A lysine projected from one helix of the target, a CHASE3 domain-containing protein from Cytobacillus praedii, with aspartates on the preceding turns and a hydrophobic patch alongside. The binder for this helical site was a 123-residue nanobody. All structures and binding outcomes here were computed predictions, and none was measured.

Target: MTGTPVCWTKMFKSFLSFKDFKEDLMIESDGIRGYLLSGDSIYLTDYDMARKRLHQRIEELMKTTVDNDAKQIVTELRNLHTNFEDISDSAIKFKITNNEAS

Starting nanobody: QVQLVESGGGLAKPGGSLRLSCVATGTLSSISFMGWYRQAPGKDRELVAEIGRNGLTDYADSVKGRFTISRDDAKNAVYLQMSDLKSEDTAVYYCNIDDITISRGTLTYNSYWGQGTRVTVSS

Here is the predicted structure of the unmutated complex.
Amino acid sequence: MTGTPVCWTKMFKSFLSFKDFKEDLMIESDGIRGYLLSGDSIYLTDYDMARKRLHQRIEELMKTTVDNDAKQIVTELRNLHTNFEDISDSAIKFKITNNEAS
Amino acid sequence: QVQLVESGGGLAKPGGSLRLSCVATGTLSSISFMGWYRQAPGKDRELVAEIGRNGLTDYADSVKGRFTISRDDAKNAVYLQMSDLKSEDTAVYYCNIDDITISRGTLTYNSYWGQGTRVTVSS
């Protein structure tokens, strides 16, 4: 038996976890963009949910990744995401203060 | 209620250093930005430095390379290390804390200000 059911299951779970990460990043990005363009807070629900799931996934990857090269990639993903959060906060502040300037 | 307590201002000579501290007390939900503004006599208040919840910084051009902002979330504190001080740095320095909270699709924005600490740089 060249492939075990456990091996296939681990490959599928890893692939699905990466796909879920990508989907949450897209939902997060679309959510903040939708809010900035429309002012409609319905987009902030998606943003907040996806942002929190991404935090959880990145922390899980940090804990479970033992290969140094792979851990460096996960660290860069965390840095990219935290920078995106700070930029998103800046954009939200700018929108709020411009809307209240009148 | 949120209160900001500033310290570390005073008199310095050109080329000297000061470290400003600001500690927030009270109920804070989600601090997004912490920062320092200054107002010199006869001038508008201007941003000196700010730092985002994950460490992204922004500095006024006039202080880049001389001032360093940092934050300590365990203490709800923000610091400004001021080095190579110049007479042009003379101003009242104000701590600012922004709270941007998103929960269940609701956005809450609050901005808090300290009372100011005076910095005087003179020979």

Numbering runs sequentially along each chain and follows no antibody scheme. At the start, the binder's CDR1 lay over target D89, S90 and the lysine, K93. CDR2 gathered around target D86, while CDR3 reached across to L44, Y47, I92 and I96. Each design was made from the best one so far, the incumbent, and compared with it.

## Design 1: S32G/S111N

Binder S32, in CDR1, rested against target D89, while S111, in CDR3, had no lasting contact. Bearing these substitutions, the binder was predicted to bind less strongly. Its position on the target was uncertain, so new contacts could not be read. Glycine may have removed support at D89 and loosened the loop. The starting design remained the incumbent.

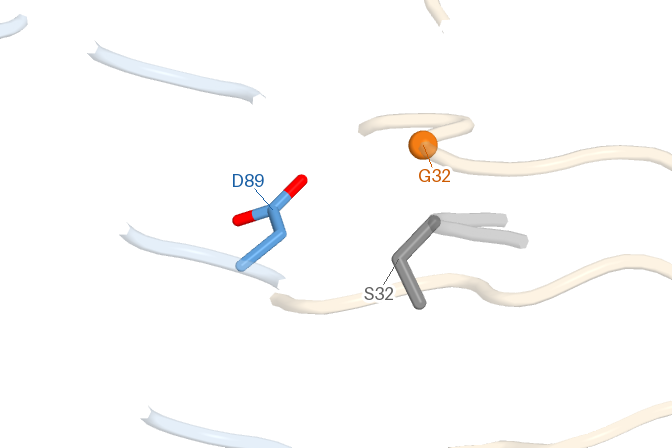
S32G beside target D89, with the old side chain gray, the new one orange and target residues blue. The close-ups each come from a single predicted structure, whose polar contacts are dashed; the discussion ignores those that don't recur across predictions.

## Design 2: R53E/N96Y

Binder R53, in CDR2, formed a salt bridge with target D89, and N96, in CDR3, grazed K93. When R53E/N96Y was applied, predicted binding fell sharply, and no reliable pose emerged. A glutamate facing an aspartate would turn attraction into repulsion, although the bulky tyrosine could also have contributed. The pair was dropped.

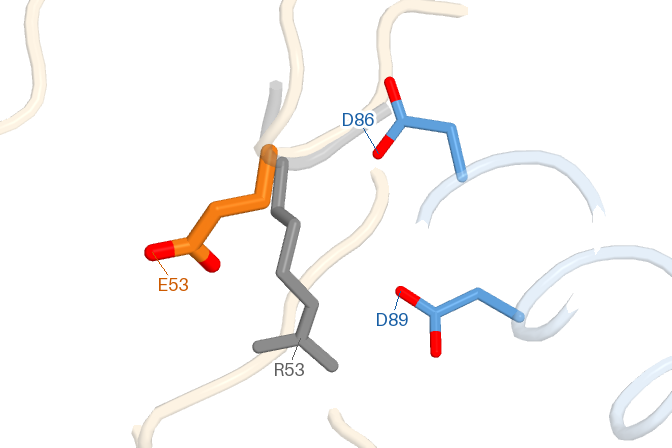
R53E near target D86 and D89, overlaid on the earlier design's pose.

## Design 3: I100R/L107S

In CDR3, binder I100 lay against target D89 and I92, and L107 nestled among Y35, L44, I92 and I96. Following these substitutions, the complex showed impaired predicted binding, with an unsettled pose. Both replaced a hydrocarbon side chain with a polar one, which probably suited this largely hydrophobic surface poorly. Neither was kept.

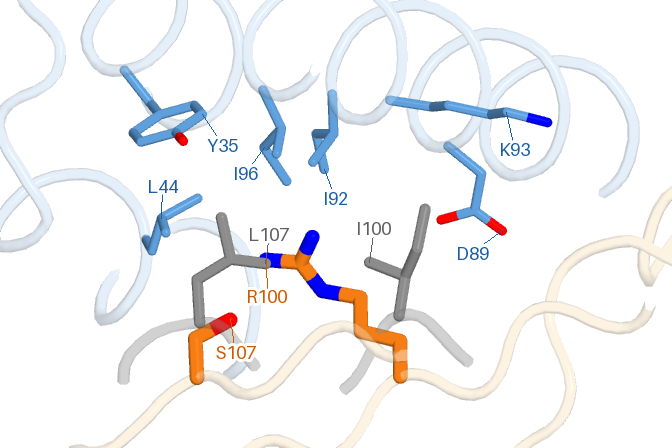
I100R/L107S with target Y35, L44, D89, I92 and I96, overlaid on the earlier design's pose.

## Design 4: F33S/I100V

Binder F33, in CDR1, covered target D89, S90 and K93, next to the contact of I100 with D89 and I92. In the F33S/I100V variant, the binder's predicted hold was much weaker, and its placement was doubtful. Both side chains shrank, plausibly leaving the middle of the interface underfilled. The incumbent stood.

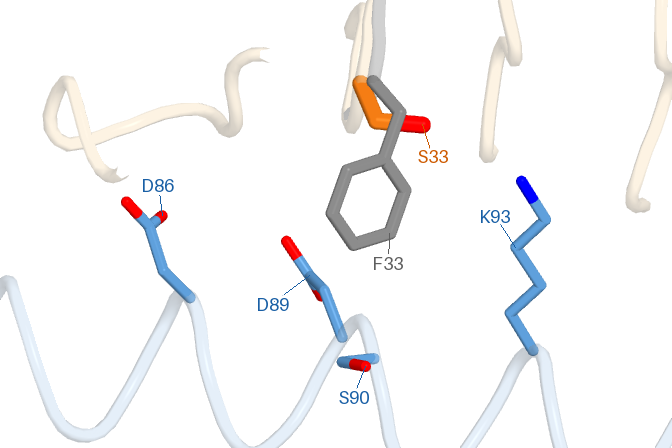
F33S near target D89, S90 and K93, overlaid on the earlier design's pose.

## Design 5: N54V/Y109G

Binder N54, in CDR2, touched target T82 and hydrogen-bonded to E85 and D86. Y109, in CDR3, leaned on K93 and I96. The N54V/Y109G variant showed far poorer predicted binding and had no dependable pose. Branched valine may have strained the CDR2 turn, while glycine removed the ring that had covered I96. Both were discarded.

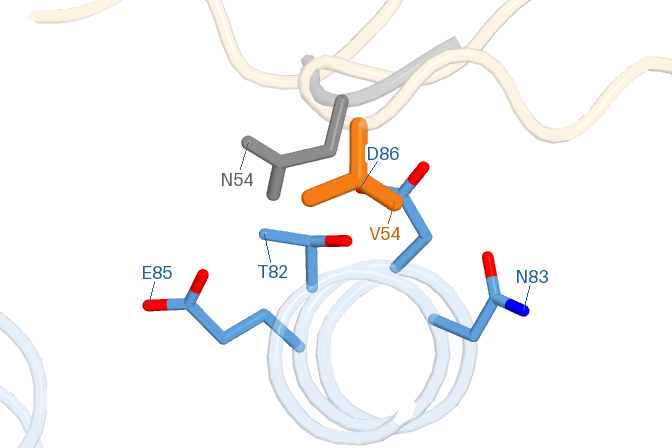
N54V near target T82, E85 and D86, overlaid on the earlier design's pose.

## Design 6: G52K/I102Y

Binder G52, in CDR2, only brushed target D86, whereas I102, in CDR3, sat against L44, Y47 and D48. Bearing G52K/I102Y, the binder was expected to bind less strongly. Its pose was too uncertain to show whether the lysine reached D86. Tyrosine may have been too large for the isoleucine's niche, and the pair was set aside.

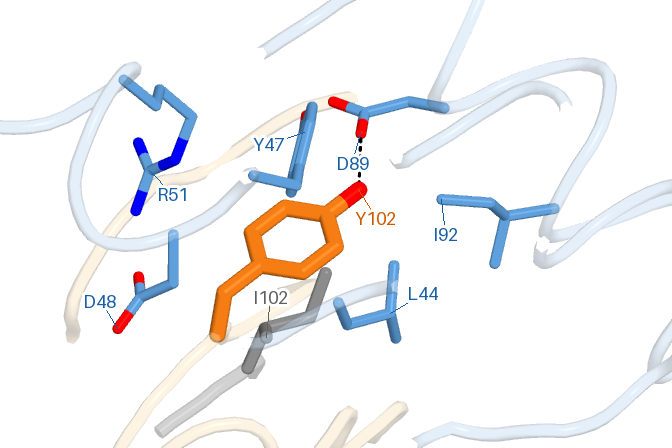
I102Y among target L44, Y47, D48 and R51.

## Design 7: G52R/G55R/N96Q

Binder G55, in CDR2, hydrogen-bonded to target D86 through its backbone, while G52 and N96 lightly touched D86 and K93, respectively. With these substitutions applied, predicted binding went down, and the binder could not be placed with confidence. Arginines near an aspartate look attractive, but they may have disturbed the turn that presented its backbone to D86. The incumbent was unchanged.

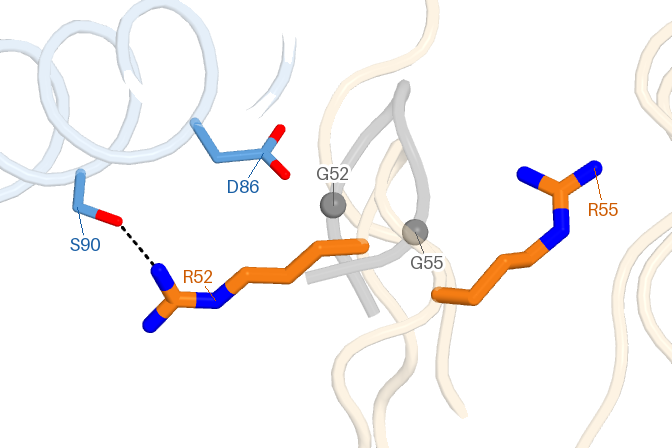
G52R/G55R near target D86 and S90.

## Design 8: N54G/D58K

Binder N54 contacted target T82, E85 and D86, while D58, further along CDR2, had no persistent partner. Following N54G/D58K, the complex showed improved predicted binding, and this design became the incumbent.

G54 retained only the backbone hydrogen bond to D86, and K58 found no regular contact. Binder L107 also lost target Y35, and binder R53 came near the like charge of target R51, so the contacts did not explain the gain. Glycine may have relaxed the turn, or replacing an acid with a base may have suited the acidic helix.

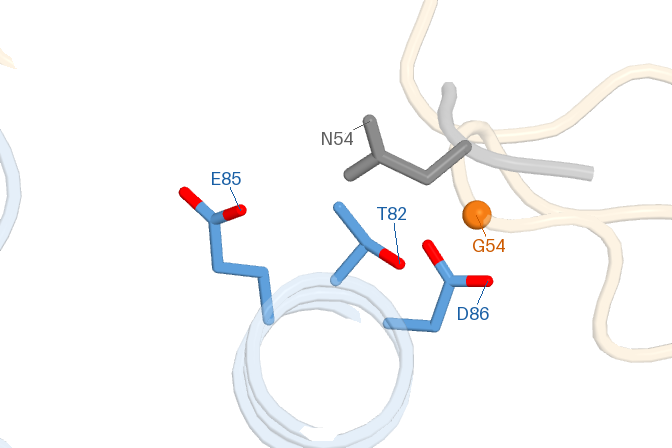
N54G beside target T82, E85 and D86.

## Design 9: S32N/N110D

Binder S32 rested on target D89, and N110, in CDR3, made no sustained contact. In the S32N/N110D variant, the binder's predicted hold was stronger, and both substitutions were carried forward.

N32 still lay against D89 and now also hydrogen-bonded to it, while binder L107 regained target Y35. D110 stayed clear of the target. The longer reach of the asparagine amide was the likelier explanation, though it was not tested alone.

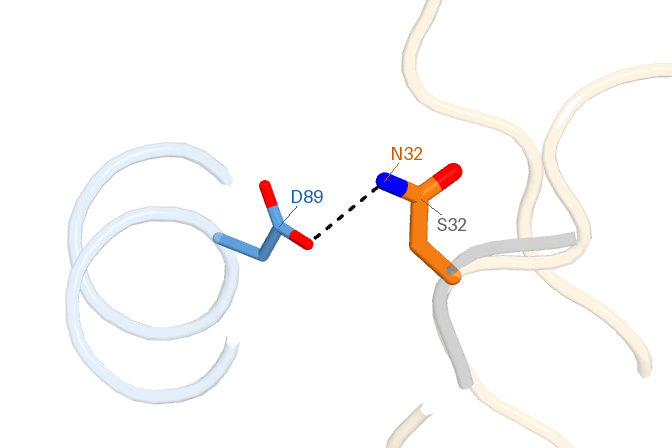
S32N beside target D89.

## Design 10: N32S/G52I

Binder N32 hydrogen-bonded to target D89, and G52 skimmed D86. The N32S/G52I variant showed much poorer predicted binding and was not retained.

I52 pressed against D86, but S32 no longer held D89. Binder R53 lost a backbone hydrogen bond to D86, I100 exchanged D89 for K93, and L107 left I92. Serine had been tolerated at position 32 before, so the size of the loss suggested that branched isoleucine also fitted badly.

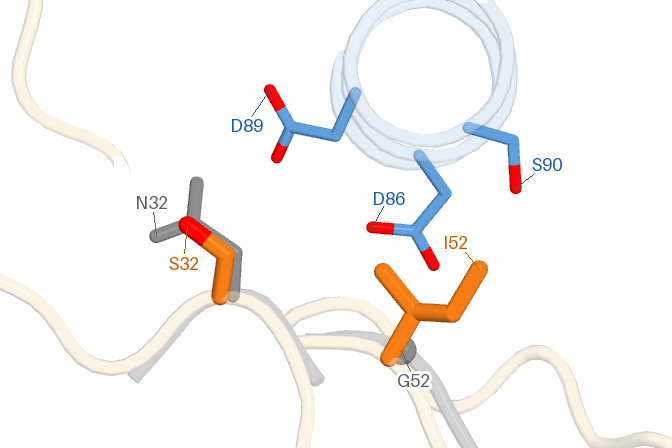
N32S/G52I near target D86, D89 and S90.

## Design 11: G54T/L107M

Binder G54 offered its backbone to target D86, and L107 lay among Y35, L44, I92 and I96. Bearing G54T/L107M, the binder was predicted to bind far less strongly, so the incumbent stayed.

The pose shifted. T54 touched T82 and hydrogen-bonded to D86, but M107 kept only L44 and I96. Binder S30 gained hydrogen bonds to target D48 and R51, while N32 let go of D89. Either a branched residue in the turn or the loss of leucine's shape could have displaced the binder.

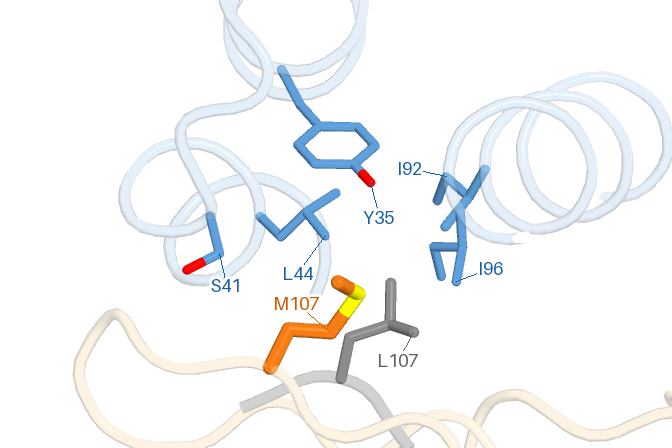
L107M among target Y35, L44, I92 and I96.

## Design 12: F33Y/L56F

Binder F33 spanned target D89, S90 and K93, while L56, in CDR2, met D86 through close packing and a backbone hydrogen bond. When F33Y/L56F was applied, predicted binding dropped steeply, leaving no trustworthy pose. Both substitutions added bulk, which may have crowded the helix. Neither went forward.

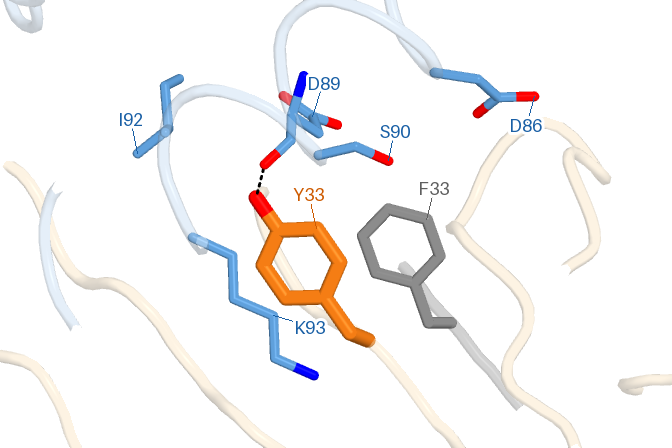
F33Y near target D89, S90 and K93.

## Design 13: R53Y/I102E/Y109P

Binder R53 bridged to target D89, bonded to D86 through its backbone and lay near R51. I102 touched L44, Y47 and D48, and Y109 touched I96 and T97. Following these substitutions, the complex showed severely impaired predicted binding, and its geometry was unresolved. Plausible causes included the missing arginine, an acid placed beside D48 and a proline distorting CDR3. All were dropped.

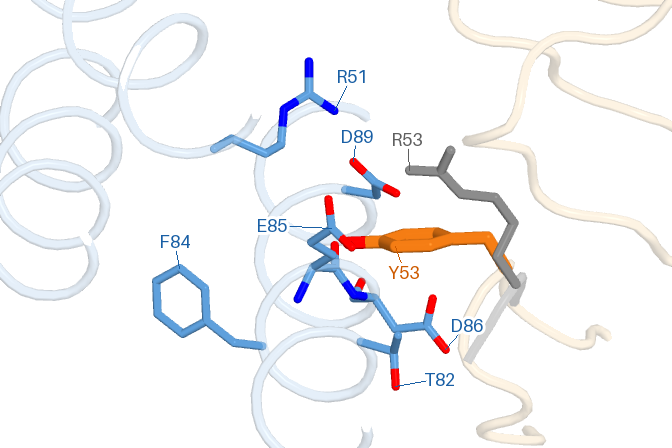
R53Y near target R51, D86 and D89, overlaid on the earlier design's pose.

## Design 14: I102R/R104N

Binder I102 occupied its niche by target L44, Y47 and D48, while R104, also in CDR3, just reached T45. In the I102R/R104N variant, the predicted hold was far weaker, with no convincing pose. Tyrosine, glutamate and arginine at position 102 had now all accompanied losses, suggesting that a compact hydrophobic group mattered more than pairing with D48. The incumbent remained.

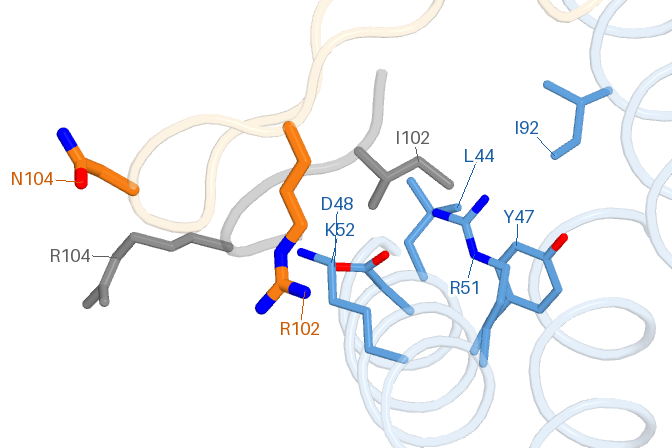
I102R/R104N near target L44, Y47, D48 and R51, overlaid on the earlier design's pose.

## Design 15: F33I/G52F/R104E

Binder F33 covered target D89, S90 and K93, while G52 and R104 made only glancing contact with D86 and T45, respectively. The F33I/G52F/R104E variant showed better predicted binding and became the incumbent.

I33 touched only K93, and F52 spread over D86, D89 and S90. Binder Y37, in the framework, gained a hydrogen bond to K93, while E104 had no stable contact. R53 gave up its bonds to D86 and D89, and L107 lost I96. In effect, a ring had moved from CDR1 to CDR2. The smaller residue at 33 may have made room for it, although no substitution could be credited alone.

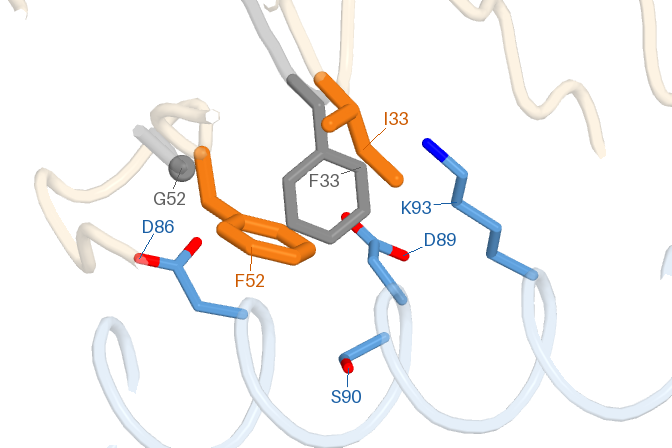
F33I/G52F against target D86, D89, S90 and K93.

## Design 16: F52G/L56F/K58N

Binder F52 lay across target D86, D89 and S90, L56 held D86, and K58 by now hydrogen-bonded to S90. Bearing F52G/L56F/K58N, the binder was predicted to bind less strongly, and the substitutions were not kept.

G52 scarcely reached D86, and N58 only brushed S90. F56 preserved the D86 contacts and added I87, and binder R53 recovered its backbone bond to D86. These gains apparently did not offset the lost ring and the lost bond to S90.

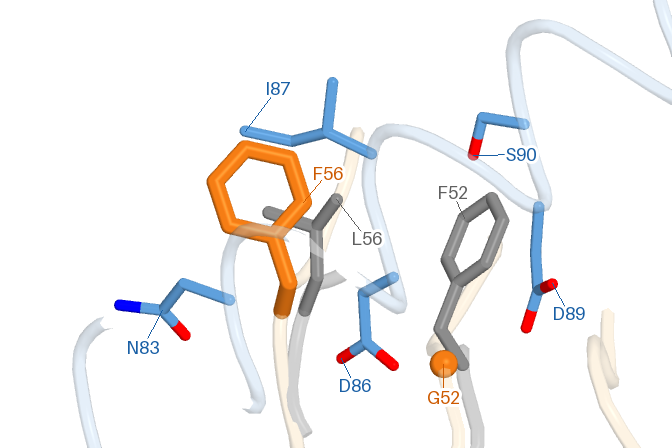
F52G/L56F near target D86, I87, D89 and S90.

## Design 17: N32S/F52G

Binder N32 hydrogen-bonded to target D89, which F52 also covered along with D86 and S90. With N32S/F52G applied, predicted binding went down, leaving the incumbent in place.

S32 and G52 made only faint contact with D89 and D86, respectively. Binder E50 traded its salt bridge with K93 for a hydrogen bond to S90, and K58 lost S90. Removing both larger side chains probably left the central helix poorly supported.

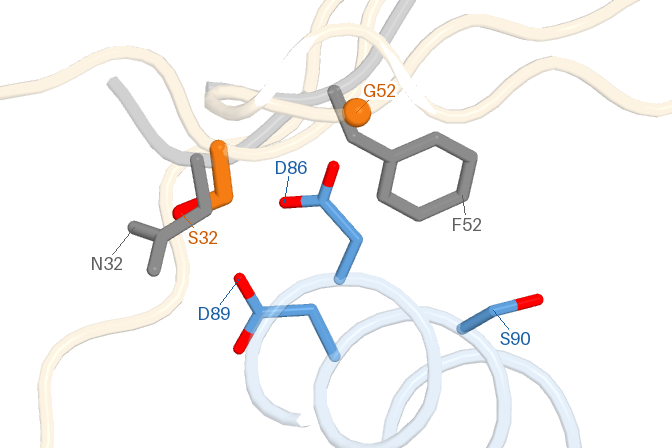
N32S/F52G near target D86, D89 and S90.

## Design 18: G54R/G105S/Y109W

Binder G54 bonded to target D86 through its backbone. In CDR3, G105 skirted S41, L44 and T45, and Y109 lay on K93 and I96. Following these substitutions, the complex showed greatly impaired predicted binding, with an indeterminate pose. Each added bulk where space may have been limited, and none was adopted.

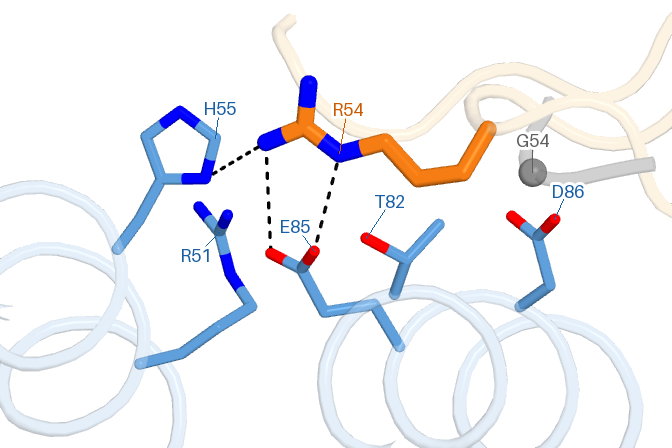
G54R near target R51, T82, E85 and D86.

## What the target favored

Design 15 was the best overall, carrying S32N/F33I/G52F/N54G/D58K/R104E/N110D. It had a confidently modelled interface and far better predicted binding than the start.

Final nanobody: QVQLVESGGGLAKPGGSLRLSCVATGTLSSINIMGWYRQAPGKDRELVAEIFRGGLTKYADSVKGRFTISRDDAKNAVYLQMSDLKSEDTAVYYCNIDDITISEGTLTYDSYWGQGTRVTVSS

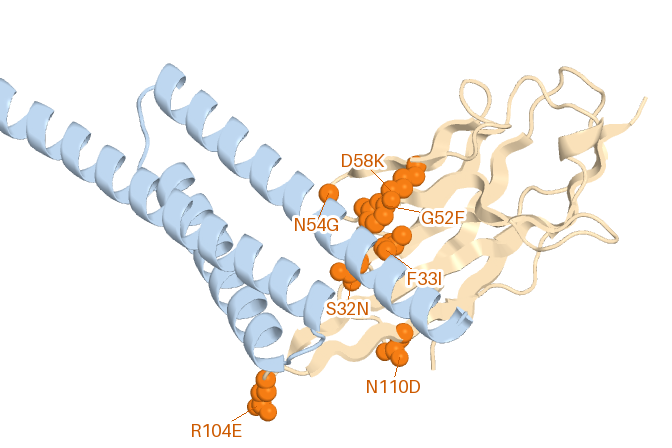
The final complex, with the target pale blue, the binder pale orange and side chains that differ from the start as orange spheres.

Because substitutions always came in groups, the preferences at single positions remained inferences. Around target D86, the predictions favored backbone hydrogen bonds from binder G54, G55 and L56, with glycine preferred at 54. Across D86, D89 and S90, they favored a flat ring at binder position 52 paired with isoleucine at 33, an asparagine at 32 bonding to D89, and a lysine at 58 within reach of S90. Target K93 was held by the binder's acids E50 and D98 and the hydroxyl of Y37, with I33 and Y109 alongside. The patch of target Y35, L44, Y47, I92 and I96 was best served by the original hydrophobic residues of CDR3: I100, I102, L107 and Y109.

The predictions argued against charged or small polar replacements on that patch, against valine, threonine or arginine at binder position 54, and against phenylalanine at 56. Designs that replaced R53 or Y109 also fared poorly, although the R53 salt bridge itself proved dispensable. Basic side chains at 52 and 55 brought no predicted benefit despite the nearby aspartate, which suggested that fit against this helix mattered more than opposite charge alone.